Antibody Fv variants against a Bacteroidota carrier domain-containing protein

The starting design is an antibody Fv modelled against a carrier domain-containing protein from Bacteroidota. It sits across a largely helical patch and the loop that follows it, with both antibody chains contributing. The structures described here are computed, and every change in binding is a prediction rather than a measurement.

Target sequence, which may be one domain of the protein: MDILNLIYESIDEINLDLESGKQIEKREDAILFGANSNLDSMGLVNLITIVEQKIEDITGEFISIADERAMSMEYNPFSDVSSLKKHVEMLLDENKN

Starting design: VH: QVQLVQSGAEVKKPGSSVKVSCKASGYTSTDYAIHWVRQAPGQGLEWMGWIAPAEDSTQYNEKFKGRVTITADKSTSTAYMELSSLRSEDTAVYYCARRYEGRMYWGQGTTVTVSS VL: DIQMTQSPSSLSASVGDRVTITCKASQNIDLYLAWYQQKPGKAPKSLISSKNILVSGVPSRFSGSGSGTDFTLTISSLQPEDFATYFCQQHRGNPRTFGQGTKVEIK

Computed backbone of the complex, before any changes:
Amino acid sequence: MDILNLIYESIDEINLDLESGKQIEKREDAILFGANSNLDSMGLVNLITIVEQKIEDITGEFISIADERAMSMEYNPFSDVSSLKKHVEMLLDENKN
Amino acid sequence: QVQLVQSGAEVKKPGSSVKVSCKASGYTSTDYAIHWVRQAPGQGLEWMGWIAPAEDSTQYNEKFKGRVTITADKSTSTAYMELSSLRSEDTAVYYCARRYEGRMYWGQGTTVTVSS
Amino acid sequence: DIQMTQSPSSLSASVGDRVTITCKASQNIDLYLAWYQQKPGKAPKSLISSKNILVSGVPSRFSGSGSGTDFTLTISSLQPEDFATYFCQQHRGNPRTFGQGTKVEIK
């Protein structure tokens, strides 16, 4: 499964509700959370929900992206697309074990 | 729009097997997980398992382990559930279901009657 | 296995009544519970998806609430077409499990 493309499709859905100058770019280094992000907290929650839904639709597997582990100070999985992708890949790999 | 069409009703003897088909149509129908759920007369719903064709993976409810086999044919967008060593308590309506955009789409159901 | 227990098993109500159905999980399922409606002889139909999201096309009189282990489906003003059996289902873990159902009868 192409996790990066799944995240990009989720971004496309979020972007439907955003002005053209505020849309999230579909790039690995695109900022998702922080002072330089075009997403507010609700936008981020909506994106995460869409990603969780798409993963379960395709794989049957459940993952909770915004769990307690995700709130760790060592790693912020929500800062950009690359970080989110790595976090999703880790969660999916754990479910297979 | 997602549609799931199942094969017709079956009457079976105890000890035999049944194979129910579920043809999916609509958006990207071959890449999505298909769940199987059954409902005995007057009873609740019981999840049997799923197949995820995109990942070549299956997951089964251990209650049915050894008796249920879930497969898919990507070329025909069809999933199958085979239940072996049938018993009278396997009399039920068998549903396939596909999750899409957070919503479950259900087939029309296939009645399997197991009687001697 | 995560056991799902619904209350009540059946109820009778009049058109216009507020109806509340509860679902209790044997362990924490966060927000990953769905609600279905099933009419006699028909397949189940999605009402509420995970995170208490109302499924598109479902009337706004239906709402879901709760998290963790205690969840509620509310019908704010019961209509004649709401005669059905309602099921909760958790999808936090495998096997996926359903509540035993709540039959809603119109007086």

Numbering runs sequentially along each chain and follows no antibody scheme. On the heavy-chain side, Tyr32 and the backbone of Ala33 meet target Asp57 and Ile58, while Trp50, Ala52 and Glu55 cover the target's turn from Thr59 to Glu61. In CDR-H3, heavy-chain Arg99 forms salt bridges with target Glu56 and Asp57, and heavy-chain Glu101 lies near target Glu13. Light-chain Lys51 engages target Thr49 and Glu52, light-chain His91 and Arg96 converge on target Glu56, and light-chain Tyr32 and Arg92 rest against target Phe62. Each variant is built on and compared with the best design so far, called the template.

1. Heavy-chain Asp31Ser + Tyr100His ranks level with the starting design, which remains the template. Heavy-chain position 31, in CDR-H1, only grazes target Ile58 as either aspartate or serine. Position 100, in CDR-H3, is similarly marginal against target Asp57 with either ring. Neither mutation makes or breaks a substantial contact, which probably explains the indifference.

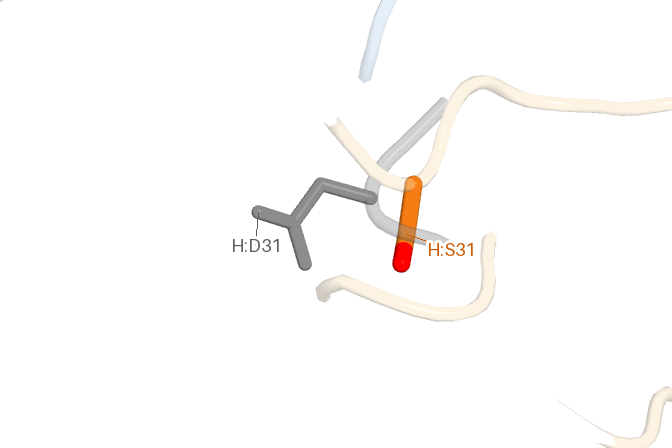
Heavy-chain Asp31Ser, with the old side chain gray and the new one orange; target residues, blue in the close-ups, are too distant to be drawn here. Each close-up shows one of several predicted models, with close polar atoms joined by dashes; the text counts only contacts that most of the models share.

2. Heavy-chain Arg99Thr is predicted to be advantageous, and the variant becomes the template. The arginine lies against target Glu56 and pairs with both Glu56 and Asp57, whereas the threonine simply hydrogen-bonds to Asp57. Heavy-chain Glu55 also loses its hydrogen bond to the backbone of target Met1. The contacts alone do not explain a gain. One possibility is that a long, charged side chain is costly to bury here, especially when light-chain Arg96 already offers target Glu56 a positive partner.

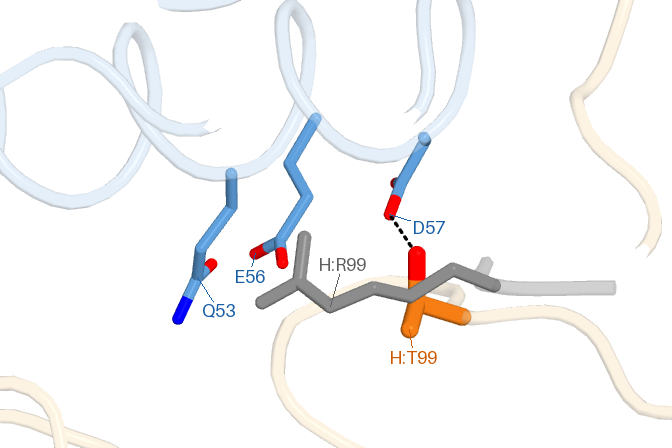
Heavy-chain Arg99Thr beside target Gln53, Glu56 and Asp57.

3. Heavy-chain Asp31Tyr + Thr99Arg ranks lower and is dropped. The tyrosine settles against target Ile58, which the aspartate scarcely reaches, and the restored arginine regains its salt bridges to target Glu56 and Asp57. Light-chain His91 trades contact with target Phe62 for Glu56. Since variant 2 isolates the preference for threonine, the arginine is the likelier cause, although the tyrosine's share is unknown.

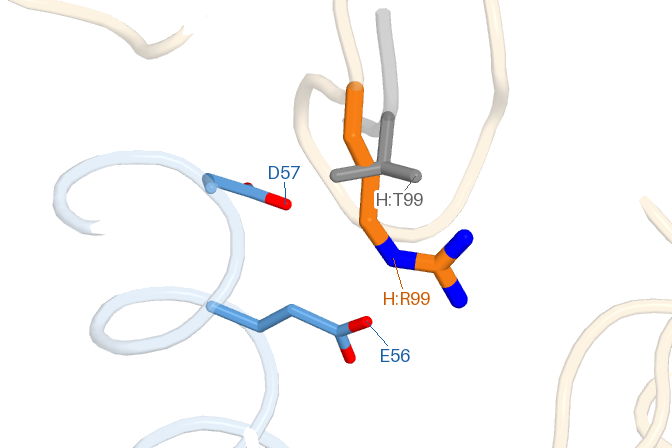
Heavy-chain Thr99Arg with target Glu56 and Asp57.

4. Heavy-chain Tyr100Asp is predicted to stabilize the complex and is carried forward. The backbone at this position hydrogen-bonds to target Asp57 both before and after. The new carboxylate lies close to that same acidic residue, which would ordinarily be unfavorable, but neighboring heavy-chain Glu101 gains a salt bridge to target Lys54. The benefit may therefore be indirect, arising from the way aspartate shapes CDR-H3.

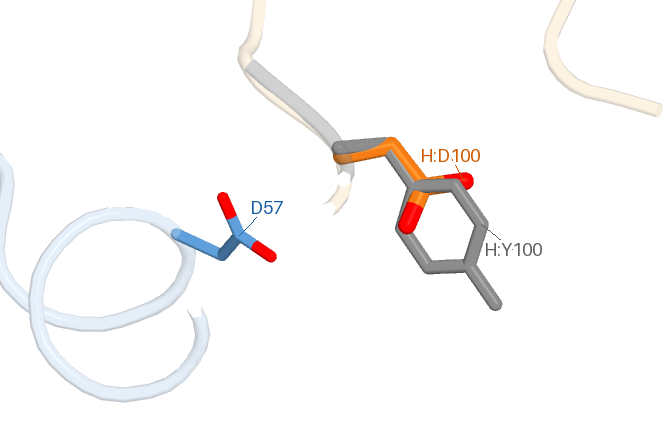
Heavy-chain Tyr100Asp next to target Asp57.

5. Heavy-chain Ala54Ile + light-chain Tyr32Met is predicted to be tolerated, with no gain, so the template stands. In CDR-H2, isoleucine turns a glancing contact with target Ile58 into a firm one. In CDR-L1, methionine stays against target Phe62 but gives up the tyrosine's contact and hydrogen bond with target Ser64. The two effects may cancel, or each may be small.

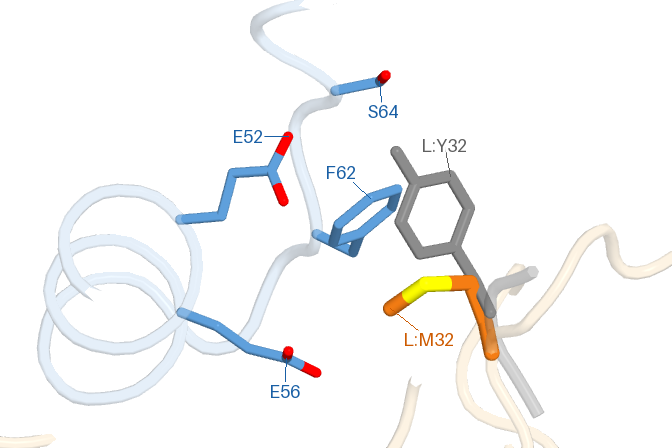
Light-chain Tyr32Met among target Glu52, Glu56, Phe62 and Ser64.

6. Heavy-chain Asp100Thr is predicted to be harmful, and the aspartate stays. Threonine removes the like-charge pairing with target Asp57, but the backbone hydrogen bond to that residue goes too, as does the salt bridge from heavy-chain Glu101 to target Lys54. Heavy-chain Glu55 recovers its bond to the backbone of target Met1. Together with variant 4, this suggests that the loop arrangement supported by aspartate outweighs the local repulsion, and that a small polar side chain is not enough to preserve it.

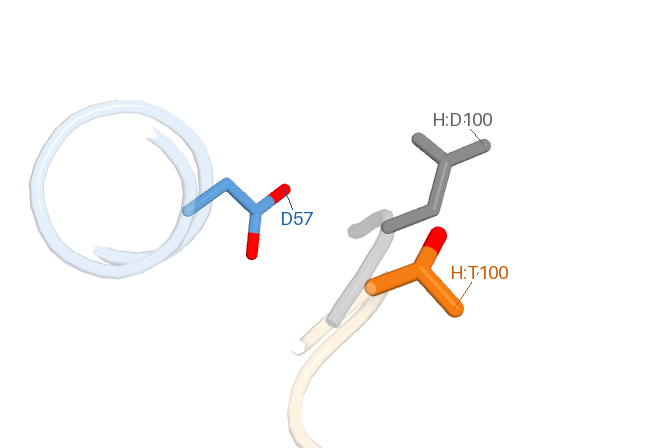
Heavy-chain Asp100Thr next to target Asp57.

7. With heavy-chain Asp31Trp + Gln59Gly, the ranking is essentially unchanged and neither mutation is kept. Despite its size, tryptophan only brushes target Ile58, as aspartate does. Glycine, in CDR-H2, loses the glutamine's faint contact with target Glu61. Nearby, heavy-chain His35 comes against target Gly60, while heavy-chain Trp50 leaves target Thr59. Both mutated positions appear peripheral.

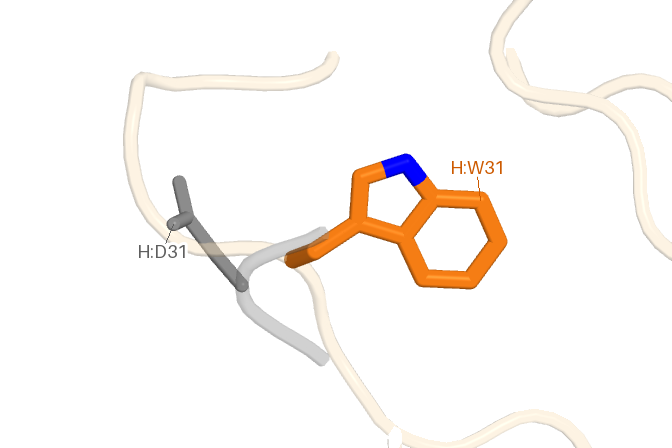
Heavy-chain Asp31Trp, with no target residue near enough to be drawn.

8. Light-chain Ile53Met is predicted to be harmless but does not displace the template. This CDR-L2 residue skims target Thr49 as isoleucine, and both Thr49 and Gln53 as methionine. Exchanging hydrophobic side chains at the edge of a polar surface seems to offer little.

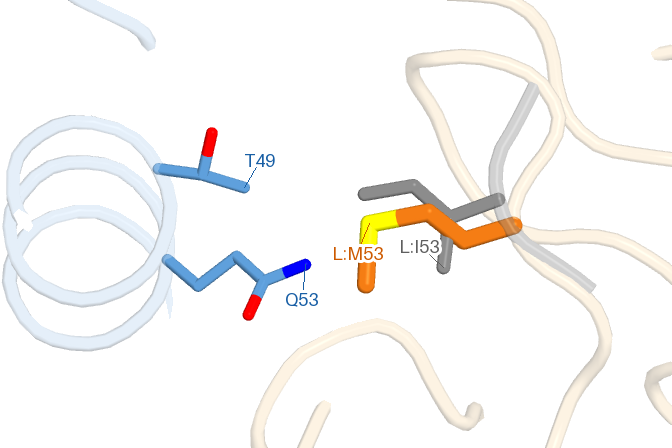
Light-chain Ile53Met near target Thr49 and Gln53.

9. Light-chain Tyr32Trp ranks alongside the template and is not adopted. The larger ring still lies against target Phe62 and Ser64, but the hydrogen bond to Ser64 disappears. As in variant 5, losing that bond carries no evident net cost, so it is probably dispensable.

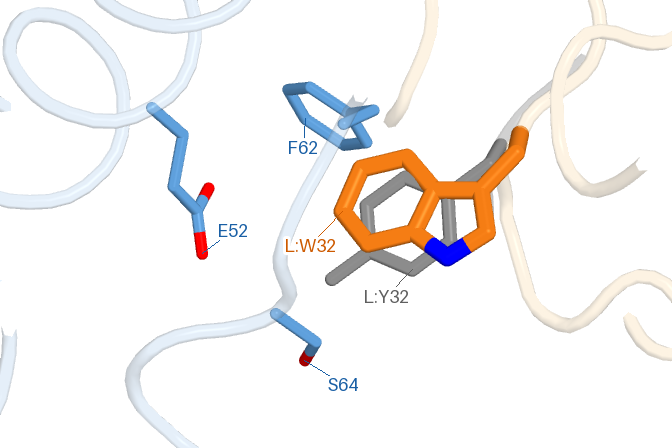
Light-chain Tyr32Trp with target Glu52, Phe62 and Ser64.

10. Heavy-chain Glu101Arg + light-chain Tyr32Asn ranks higher and becomes the template. The glutamate pairs with target Lys54 but also sits near the negative charge of target Glu13. Arginine makes a salt bridge with Glu13 instead, lies along target Ile50 and Lys54, and hydrogen-bonds to target Gln53, while keeping the backbone bond to target Asp57. The asparagine retains contact with target Phe62 and releases Ser64, and heavy-chain Glu55 gains a salt bridge to target Lys96. Arginine's aliphatic stem and charged tip look well suited to this mixed surface, but the gain cannot be assigned to either mutation alone.

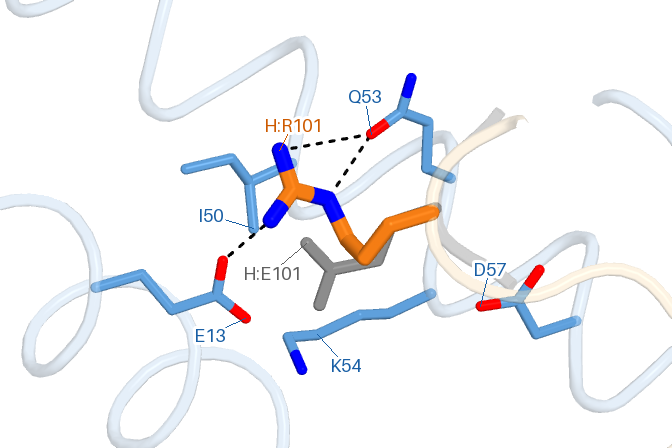
Heavy-chain Glu101Arg among target Glu13, Ile50, Gln53, Lys54 and Asp57.

11. Light-chain Ser50Asp leaves predicted binding about the same and is set aside. The serine, in CDR-L2, hardly reaches target Gln53, whereas aspartate hydrogen-bonds to it. Elsewhere, the salt bridge between heavy-chain Glu55 and target Lys96 is lost. That loss, or the cost of stripping water from a carboxylate, may offset the new bond.

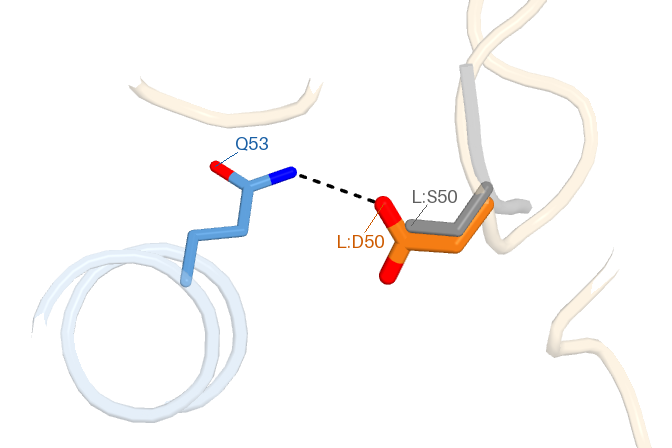
Light-chain Ser50Asp beside target Gln53.

12. Heavy-chain Ala33Leu + light-chain Arg96Leu is predicted to be severely damaging, and the template is retained. The CDR-H1 leucine keeps the backbone-to-backbone bond with target Asp57 and adds contacts with target Ile58, Thr59 and Gly60. However, heavy-chain Tyr32 loses target Ile58 and heavy-chain Trp50 loses target Gly60 and Glu61, which suggests crowding. In CDR-L3, leucine makes no lasting target contact, where arginine supplies a salt bridge to target Glu56 and a hydrogen bond to the backbone of Gly60. Removing this polar anchor is a plausible cause, though it cannot be separated from the added bulk in CDR-H1.

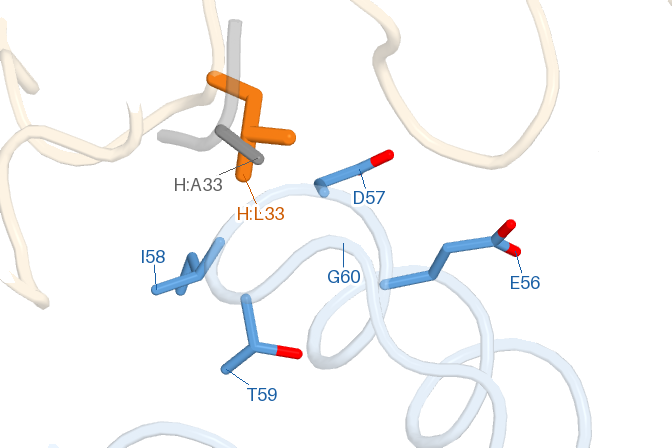
Heavy-chain Ala33Leu with the target stretch from Glu56 to Gly60.

13. Heavy-chain Gly102Pro + light-chain Lys51Leu ranks far lower and is discarded. The lysine, in CDR-L2, leans on and hydrogen-bonds to target Thr49 and pairs with target Glu52, and leucine does none of this. In CDR-H3, proline meets target Glu13, whereas glycine only grazes target Gln53. The Fv shifts on the target, and the contacts from heavy-chain Glu55 to target Lys96 and from light-chain His91 against target Glu56 are among those lost. The missing lysine, a CDR-H3 backbone constrained by proline, or both could be responsible.

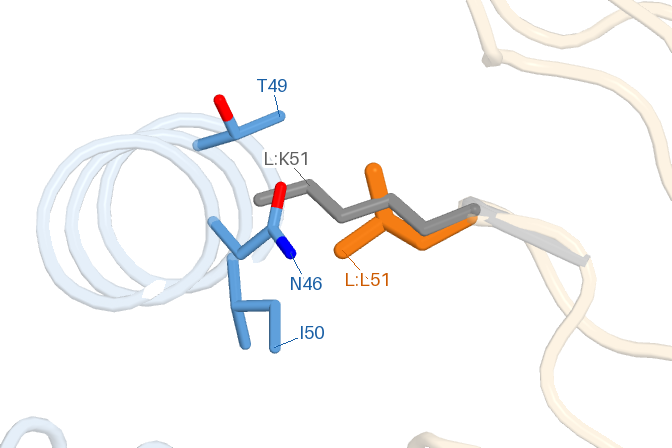
Light-chain Lys51Leu near target Asn46, Thr49 and Ile50, with the old binder superimposed on the new pose.

14. Heavy-chain Tyr32Phe + Ala33Ser is predicted to destabilize the complex and is not kept. Tyrosine rests on target Asp57 and Ile58, while phenylalanine keeps only a slight contact with Asp57. Serine bonds to Asp57 through both its backbone and its side chain, but the alanine's backbone-to-backbone pairing is gone. The pose moves, bringing new heavy-chain contacts with target Thr49, Gln53 and Ile58 while CDR-H2 loses contacts with target Thr59 and Glu61. These chemically modest mutations suggest that the two CDR-H1 positions, singly or together, help seat the Fv.

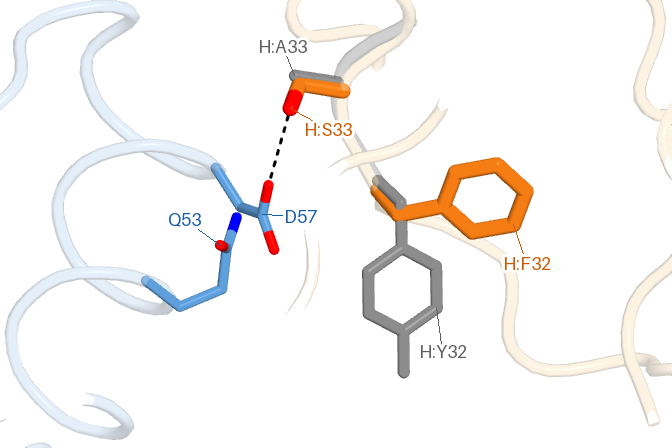
Heavy-chain Tyr32Phe + Ala33Ser near target Gln53 and Asp57, with the old binder superimposed on the new pose.

15. For heavy-chain Ser57Asp the prediction is neutral, and the template is unchanged. Neither side chain at this CDR-H2 position makes a persistent contact with the target, so the added charge probably remains in solvent.

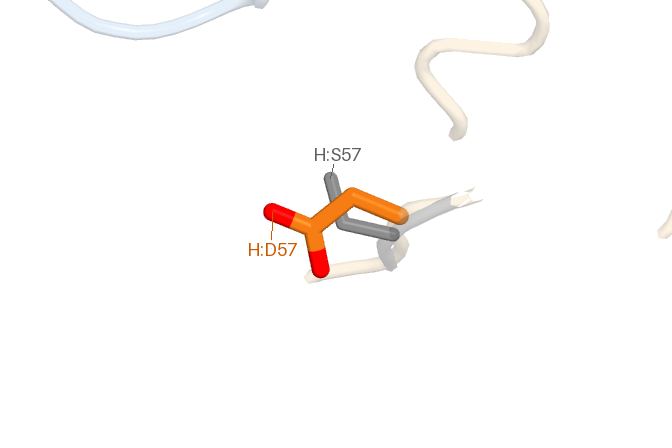
Heavy-chain Ser57Asp, with no target residue close enough to appear.

16. Light-chain Asn32Phe ranks lower, so the asparagine is retained. Phenylalanine lies against target Phe62 and Ser64, where asparagine meets only Phe62, and heavy-chain Asp100 regains a backbone bond to target Asp57. Meanwhile, light-chain Lys51 no longer rests on target Thr49, and light-chain His91 moves its packing from target Glu56 to Phe62. The ring may gain its own contact at its neighbors' expense. Tyrosine, tryptophan and methionine rank alike on an earlier template, so nothing tried here points to a reward for aromatic bulk.

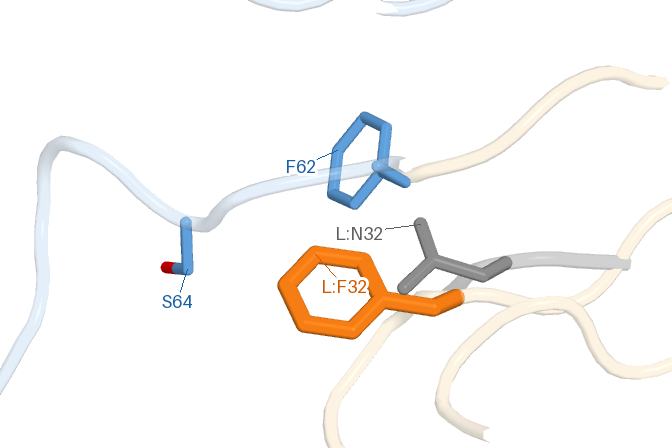
Light-chain Asn32Phe beside target Phe62 and Ser64.

The best design is variant 10, which carries heavy-chain Arg99Thr + Tyr100Asp + Glu101Arg and light-chain Tyr32Asn. It ranks far higher than the starting design, and its interface is predicted with confidence.

Final design: VH: QVQLVQSGAEVKKPGSSVKVSCKASGYTSTDYAIHWVRQAPGQGLEWMGWIAPAEDSTQYNEKFKGRVTITADKSTSTAYMELSSLRSEDTAVYYCARTDRGRMYWGQGTTVTVSS VL: DIQMTQSPSSLSASVGDRVTITCKASQNIDLNLAWYQQKPGKAPKSLISSKNILVSGVPSRFSGSGSGTDFTLTISSLQPEDFATYFCQQHRGNPRTFGQGTKVEIK

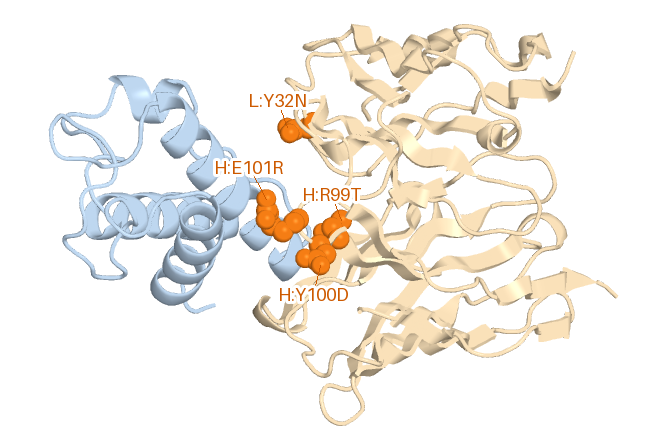
The whole final complex, with the target pale blue, the binder pale orange and the side chains that differ from the start shown as orange spheres.

The predictions favor positive charge at particular points on this acidic surface. Heavy-chain Arg101 reaches target Glu13 while lying along Ile50 and Lys54, light-chain Lys51 serves target Thr49 and Glu52, and light-chain Arg96 joins light-chain His91 at target Glu56. The support for these three basic residues comes from their contacts and from paired mutations. Single mutations give clearer evidence beside target Asp57, where a short, hydrogen-bonding threonine is preferred to arginine at heavy-chain 99, and aspartate is preferred to tyrosine or threonine at heavy-chain 100. The latter preference is tested only before Arg101 is introduced.

Around these positions, the models favor keeping heavy-chain Tyr32 and a small Ala33 at the end of the target helix, heavy-chain Trp50 over the adjoining loop, and asparagine rather than phenylalanine at light-chain 32 beside target Phe62. The mutations tried at heavy-chain 31, 54, 57 and 59 and at light-chain 50 and 53 bring no evident gain. The predictions argue against replacing the light-chain basic anchors with leucine, and for caution with bulk at heavy-chain 33 or proline at heavy-chain 102. They also discourage adding contacts that displace neighboring residues or shift the pose.